# Side-chain changes in a minibinder against a sigma-70 region 2 domain

The target is an RNA polymerase sigma-70 region 2 domain-containing protein from Sphingobacteriia.

Target sequence: MKEFEKYTDGEVIQKVVKGETKLFEIIIRRYNPFLYKIGRSYNYKHEDTQDLMQDTFIDVFIGLPKFENRSTLKTWIIKIMLNNCYKMQQKWSAKV

Starting binder sequence: MSEKELEKLAKKIAKEAKKEAEKEKEEWKKDPELLIESIKKYAPNADGNPEEVEEHYKERFEIHILKLLMKRGFGFMEALEILKIVKKLQKR

Modelled complex:
Amino acid sequence: MKEFEKYTDGEVIQKVVKGETKLFEIIIRRYNPFLYKIGRSYNYKHEDTQDLMQDTFIDVFIGLPKFENRSTLKTWIIKIMLNNCYKMQQKWSAKV
Amino acid sequence: MSEKELEKLAKKIAKEAKKEAEKEKEEWKKDPELLIESIKKYAPNADGNPEEVEEHYKERFEIHILKLLMKRGFGFMEALEILKIVKKLQKR
């Protein structure tokens, strides 16, 4: 049983912003399945989906101090993932 | 990897990330609406004032560092540790 699963999103945010950056792994584990589903729903291959997920978590980590709790953390992460998926789709369309 | 090897890598990555960040700044000078869109990705209520722009430039530098490290095969947590070293070196 993983002890980190006891923390709420809010608790993890507070700790990560204060410098406990290893705890961000909790957010990654918690939301990986959701982000993977999103990438696959755009028909991206496994590898491209993983790249988009990595980009998303980088974006989330760096932007975390600016998270204002106007939505859930989940909703915010998903919006960033959708934006990244949309941008990659635009790059593919521009090649045509 | 030794502490000295990590510092050498951190300096190299920081130099590469600066190049990428400068390329972004040049693009945003040509099309400032892209800068505002980039800021609003993380902070939808931002209005793009000078303080928000400077903070965004610092964040973009860090994002470029993490992306470059992960392209080299580092895991996310490893990349974060190397980013800490880069930030220490930037204080000097």

Every structure and binding outcome described here comes from computation rather than experiment.

## Helix 3 and the preceding loop

The first design carries M70→K in the binder's helix 3, where methionine rests against target Q54 and I58. Predicted binding is better than that of the starting design. The lysine still meets Q54 and forms salt bridges with target D51 and D55, so the gain probably comes from pairing a positive charge with this acidic patch. This design becomes the template for further mutations.

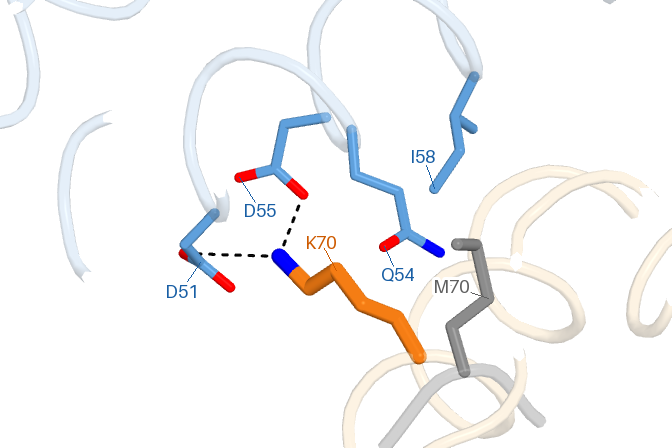
M70→K near target D51, Q54, D55 and I58, with the old side chain gray, the new one orange and target residues blue. Dashes in these pictures mark polar contacts in a single prediction; the text counts only contacts that most of the models share.

The next design combines K41→R + A43→R + E59→Q. In the template, K41 of helix 2 bonds with target D59 and N84, loop residue A43 has no stable partner, and E59 of helix 3 contacts target I62 and pairs with target K66. The prediction is a probable impairment. Both salt bridges and the N84 hydrogen bond disappear, while the arginines approach like charges on target K87 and K66. Any of these changes could contribute.

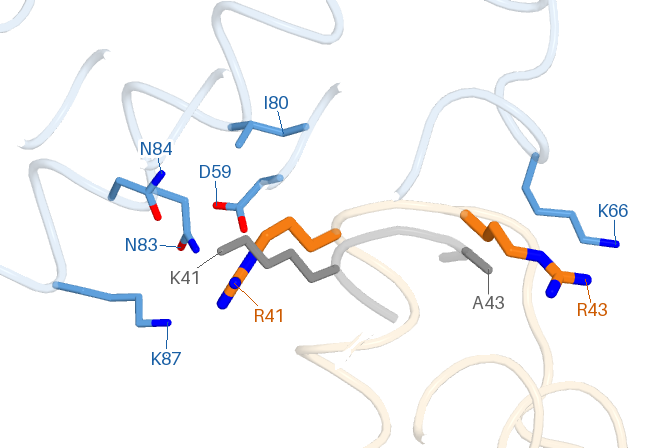
K41→R and A43→R with target D59, K66, N84 and K87.

K67→T shortens a helix 3 residue that only grazes target D55 and I58. The variant is predicted to bind about as well as the template, which is retained. Threonine just brushes I58, suggesting that the lysine contributes little here.

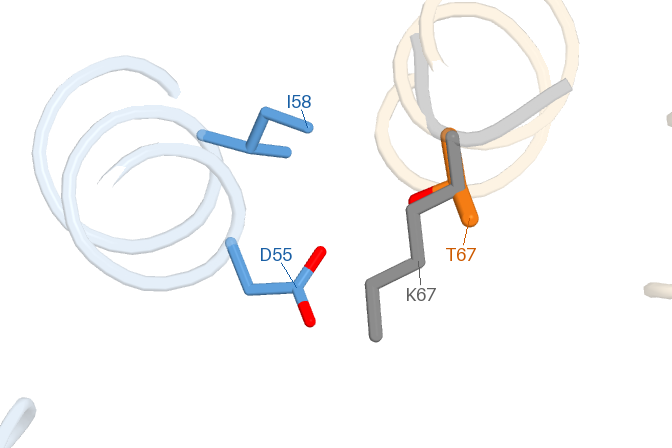
K67→T beside target D55 and I58.

A43→R is then made alone, at the loop position that lacks a target partner. The complex is expected to form less readily. The arginine sits near target K66 with no compensating salt bridge, and binder E59 loses its pairing with that lysine. Unrelieved repulsion is a plausible cause.

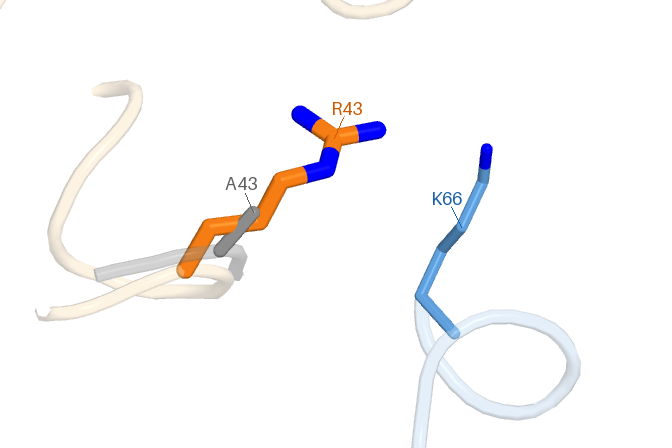
A43→R near target K66.

## Helix 4 and the contacts around target K66

F76→Y adds a hydroxyl to the helix 4 ring that lies among target F24, I28, F57, I58 and F61. In the model, this makes the binder far less sticky toward the target. Tyrosine loses contact with F57 and I58, and its polar tip is probably ill suited to such a hydrophobic pocket.

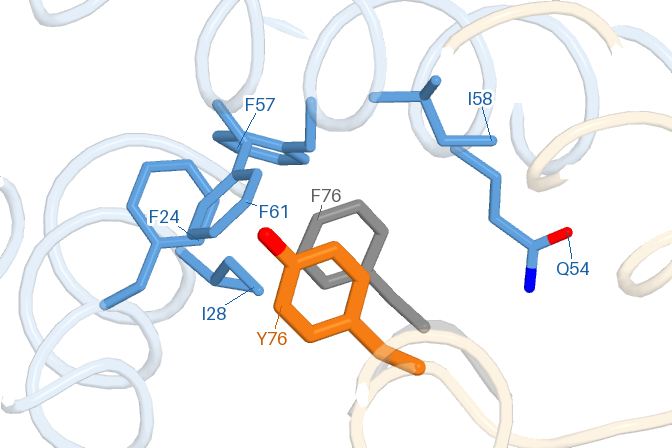
F76→Y among target F24, I28, F57, I58 and F61.

E55→I replaces a helix 3 glutamate that leans on target K66. Computed binding is worse than that of the template. Isoleucine still touches K66, but removing a negative charge beside a lysine may cost electrostatic attraction.

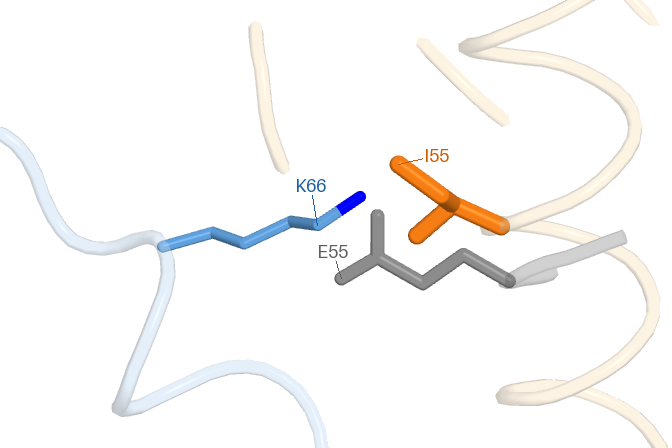
E55→I beside target K66.

In E59→K + L80→Y + K84→I, the first mutation affects the partner of target K66. The others lie in helix 4, where L80 contacts target F61 and K84 hydrogen-bonds to target T21. The model indicates a large impairment. The salt bridge and hydrogen bond are both lost, although Y80 touches T21 as well as F61. Charge reversal beside K66 is a reasonable suspect, but it is not tested alone.

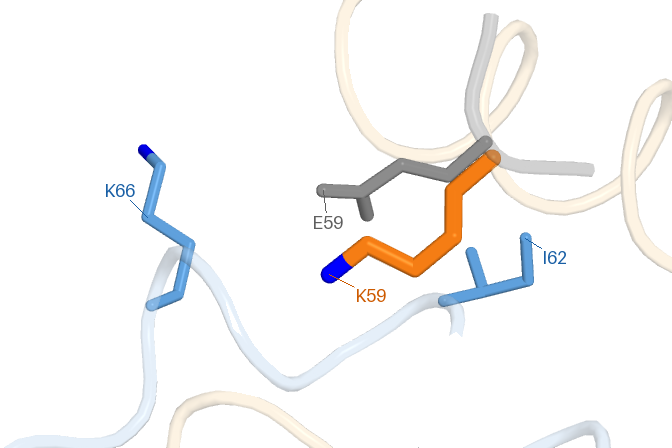
E59→K with target I62 and K66.

M77→D alters a helix 4 residue that lies against target K22 and E25. The variant is expected to bind about as well, and the template stands. Aspartate makes no lasting contact, so the methionine's contribution appears modest, or is offset by new contacts from binder K41 and Y42.

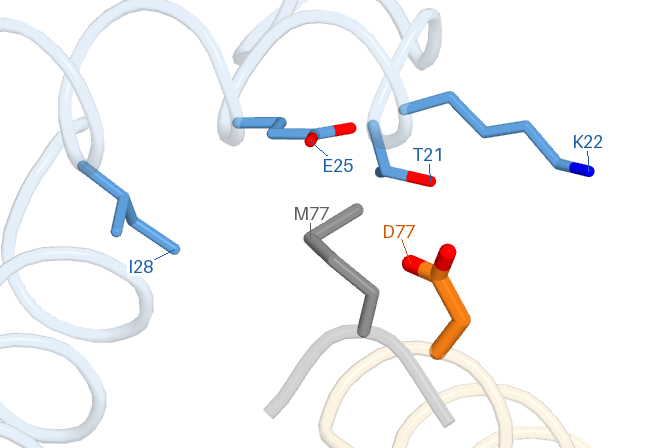
M77→D near target T21, K22, E25 and I28.

## Helix 3 along the acidic patch and target I58

K70→T + G75→H + K84→Q changes the lysine paired with target D51 and D55, a loop glycine that skims target Q54, and the hydrogen-bond partner of target T21. The complex is predicted to form less readily. T70 keeps only the Q54 contact, and neither H75 nor Q84 engages the target. Loss of the salt bridges is a likely factor, given the earlier result at position 70.

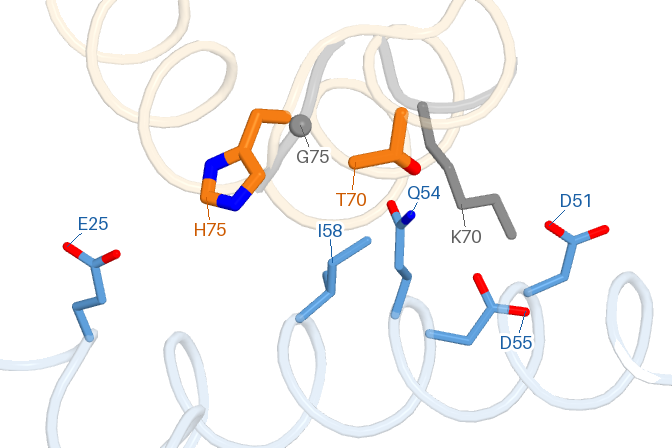
K70→T and G75→H with target D51, Q54, D55 and I58.

Y57→L + K67→R + M77→K involves a helix 3 tyrosine with no steady target contact, the lysine grazing target D55 and I58, and the methionine on target K22 and E25. Together they lower the binder's modelled stickiness. R67 gains salt bridges with target D55 and D59, while L57 and K77 find no partner. Added salt bridges thus need not improve a design, and the responsible mutation remains unclear.

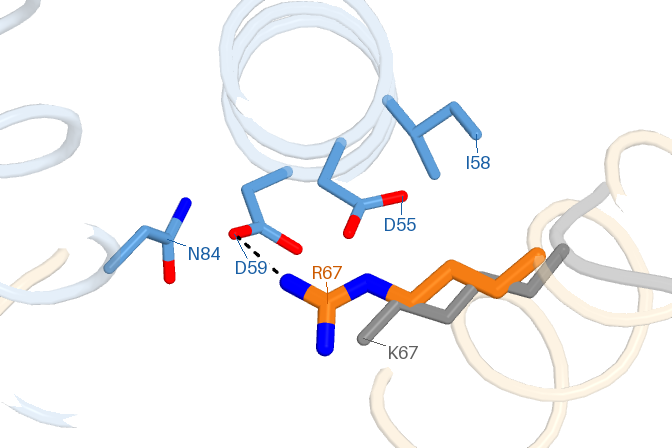
K67→R near target D55, I58 and D59.

K67→H + K70→A + L80→K replaces both lysines near target D55 and the leucine on target F61. Predicted binding is far worse than that of the template. No reliable bound arrangement emerges, so new contacts cannot be assigned. Removing the charge at 70 while placing one against a hydrophobic surface at 80 could account for this.

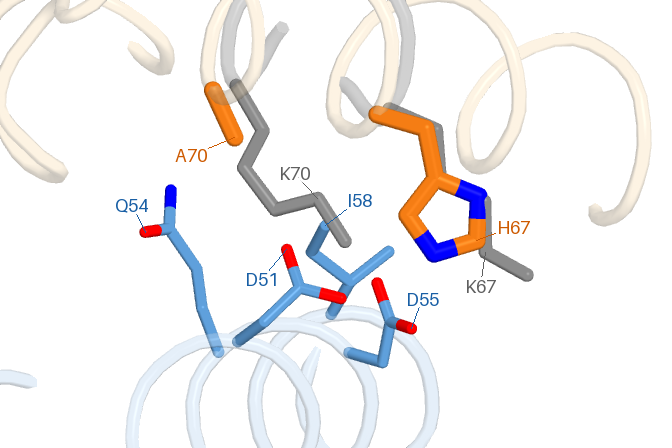
K70→A and K67→H laid onto the template's pose, with target D51, Q54, D55 and I58.

L66→V shortens a helix 3 side chain that spans target I58 and I62. The computed result is a probable impairment. Valine reaches only I58, and binder K70 loses both salt bridges. Leucine's length may help seat the helix so that neighbouring charges can pair.

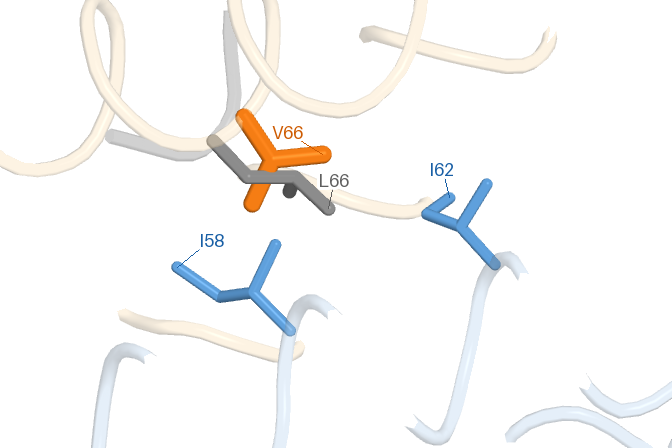
L66→V against target I58 and I62.

## Helix 4 and the polar contacts of helix 2

A43→R + E59→Q + M77→F changes the free loop alanine, the glutamate paired with target K66, and the methionine on target K22 and E25. This variant is predicted to bind better and becomes the template. F77 keeps the methionine's partners, Q59 touches target I62 without the salt bridge, and R43, though still near K66, now pairs with target E68. The broad ring at 77 may help, since the other two mutations appeared earlier in a weaker design. That design also carried K41→R, however, so the credit is uncertain.

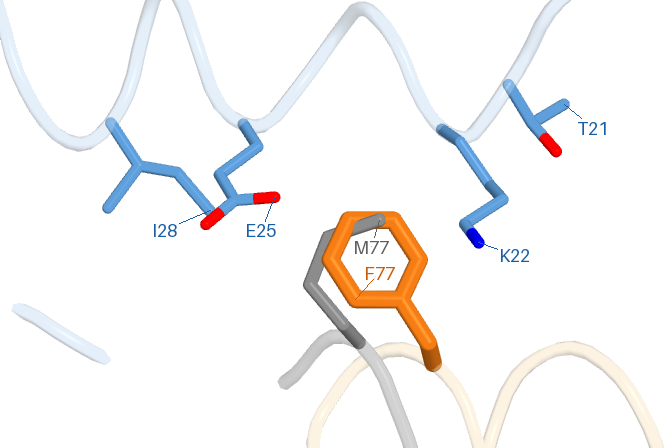
M77→F with target T21, K22, E25 and I28.

In K41→Y + N45→Q + E52→Y, the original lysine pairs with target D59, touches target I80 and hydrogen-bonds to target N83 and N84. Loop residue N45 meets target R70, and E52 of helix 3 has no stable partner. The complex is expected to form less readily. Y41 keeps a hydrogen bond to N84 and adds one to the I80 backbone, but cannot form the salt bridge. Q45 still meets R70 and Y52 remains free, making the lost bridge the likeliest explanation.

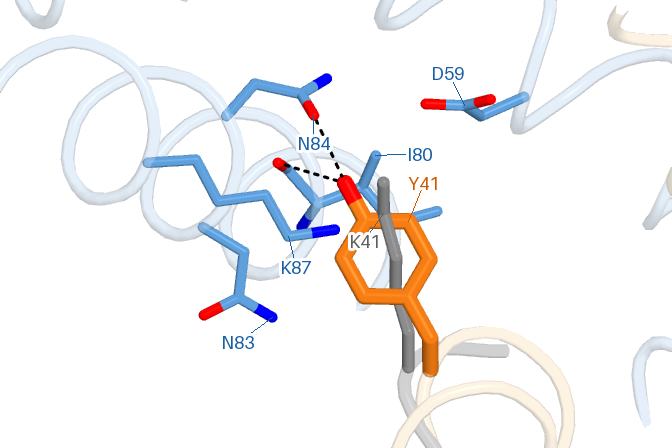
K41→Y among target D59, I80, N83, N84 and K87.

K67→R + F76→W + F77→L alters a lysine that now contacts target D55 and I58 and pairs with target D59, along with the rings facing target F24, I58 and F61 (F76) and K22 and E25 (F77). The binder becomes much less sticky in the model. R67 pairs with D55 instead, W76 adds target I28, and L77 loses E25. Tryptophan may be too bulky for the pocket, although the contacts alone do not explain so large a drop.

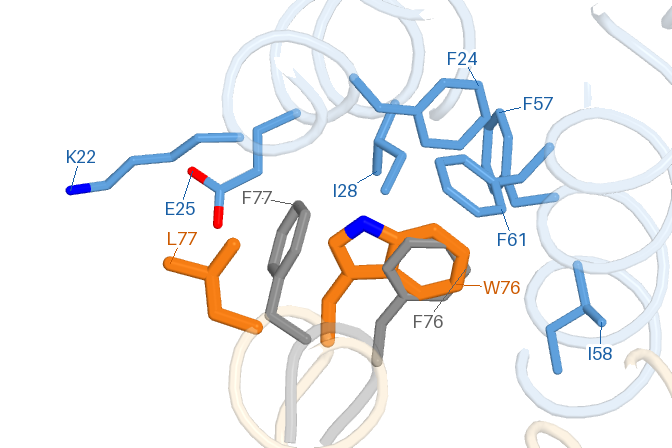
F76→W and F77→L with target K22, F24, E25, I28, I58 and F61.

K67→E + F77→Q + L80→M changes the same lysine beside target D55 and D59, the ring on target K22 and E25, and the leucine on target F61. Computed binding falls far below that of the template. E67 faces two like charges, Q77 retains only K22, and M80 adds target T21. The binder's R43 and E55 also lose salt bridges to target E68 and K66. Repulsion at 67 and poorer packing at 77 may both contribute.

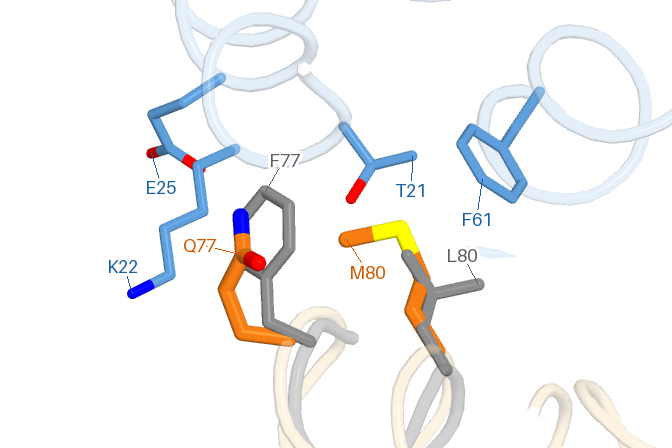
F77→Q and L80→M near target T21, K22, E25 and F61.

F76→Y is made again on the current template, where the ring contacts target F24, I58 and F61. The prediction is a large impairment. All three contacts persist, so lost packing does not explain the result. The cost of burying a hydroxyl would fit both tyrosine designs.

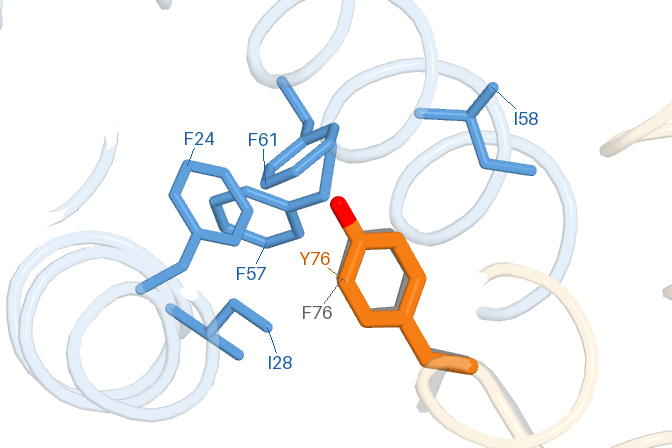
F76→Y among target F24, I28, F57, I58 and F61.

E52→D + K67→A + L80→V shortens three side chains: a glutamate without a target partner, the lysine on target D55, I58 and D59, and the leucine on target F61. The variant is predicted to bind better and becomes the template. D52 remains free, A67 scarcely reaches I58, and V80 touches both T21 and F61 of the target. Binder F76, F77 and K84 gain contacts with target F57, I28 and T21, respectively. Smaller side chains may let helix 4 settle closer, though no single mutation is isolated.

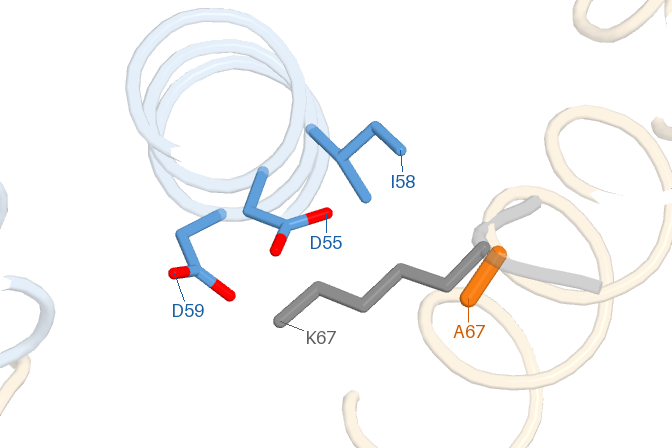
K67→A beside target D55, I58 and D59.

Y42→M + N45→D + K84→R replaces a helix 2 tyrosine hydrogen-bonded to target D59 and, through the backbone, W76, an asparagine grazing target R70, and the lysine bonded to target T21. The complex is expected to form about as readily, so the template is kept. M42 loses the D59 hydrogen bond, R84 keeps the bond to T21, and D45 pairs with R70 but approaches the like charge of target E68. Gains and losses may cancel.

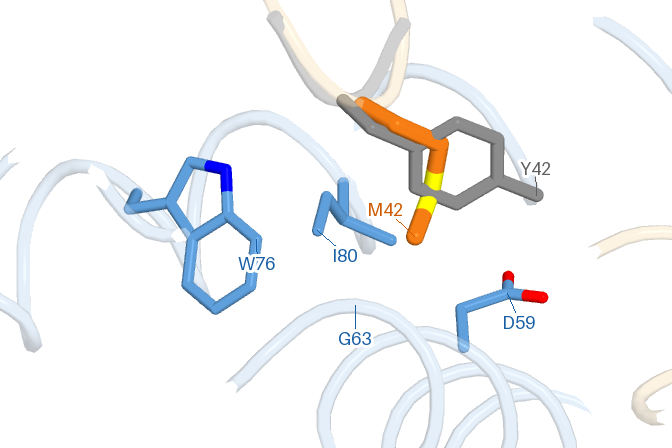
Y42→M with target D59, G63, W76 and I80.

## The complete interface

The best design carries A43→R + E52→D + E59→Q + K67→A + M70→K + M77→F + L80→V. It has a confidently modelled interface and is predicted to bind far better than the starting design.

Final binder sequence: MSEKELEKLAKKIAKEAKKEAEKEKEEWKKDPELLIESIKKYRPNADGNPEDVEEHYKQRFEIHILALLKKRGFGFFEAVEILKIVKKLQKR

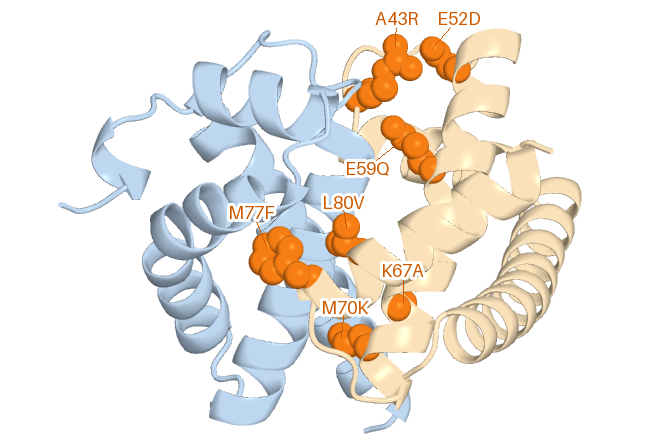
The final complex, with the target pale blue, the binder pale orange and side chains that differ from the start as orange spheres.

The predictions favor a closely fitted hydrophobic centre. Binder F76 fills the pocket of target F24, F57, I58 and F61, while I63 and L66 cover target I58 and I62. Tyrosine at 76 and valine at 66 are each disfavored on their own. Phenylalanine at 77 and valine at 80 extend the packing, although their support comes only from combined mutations.

Around this centre, the predictions favor complementary charges: binder K70 against target D51 and D55, K41 against target D59 with a hydrogen bond to N84, and E55 near target K66. Position 84 appears suited to a basic side chain that hydrogen-bonds to target T21, and position 67 can be small and neutral. Arginine at 43 accompanies a predicted gain only where it reaches target E68. Unpaired positive charge near target K66, negative charge facing target D55 and D59, and polar groups in the aromatic pocket are best avoided.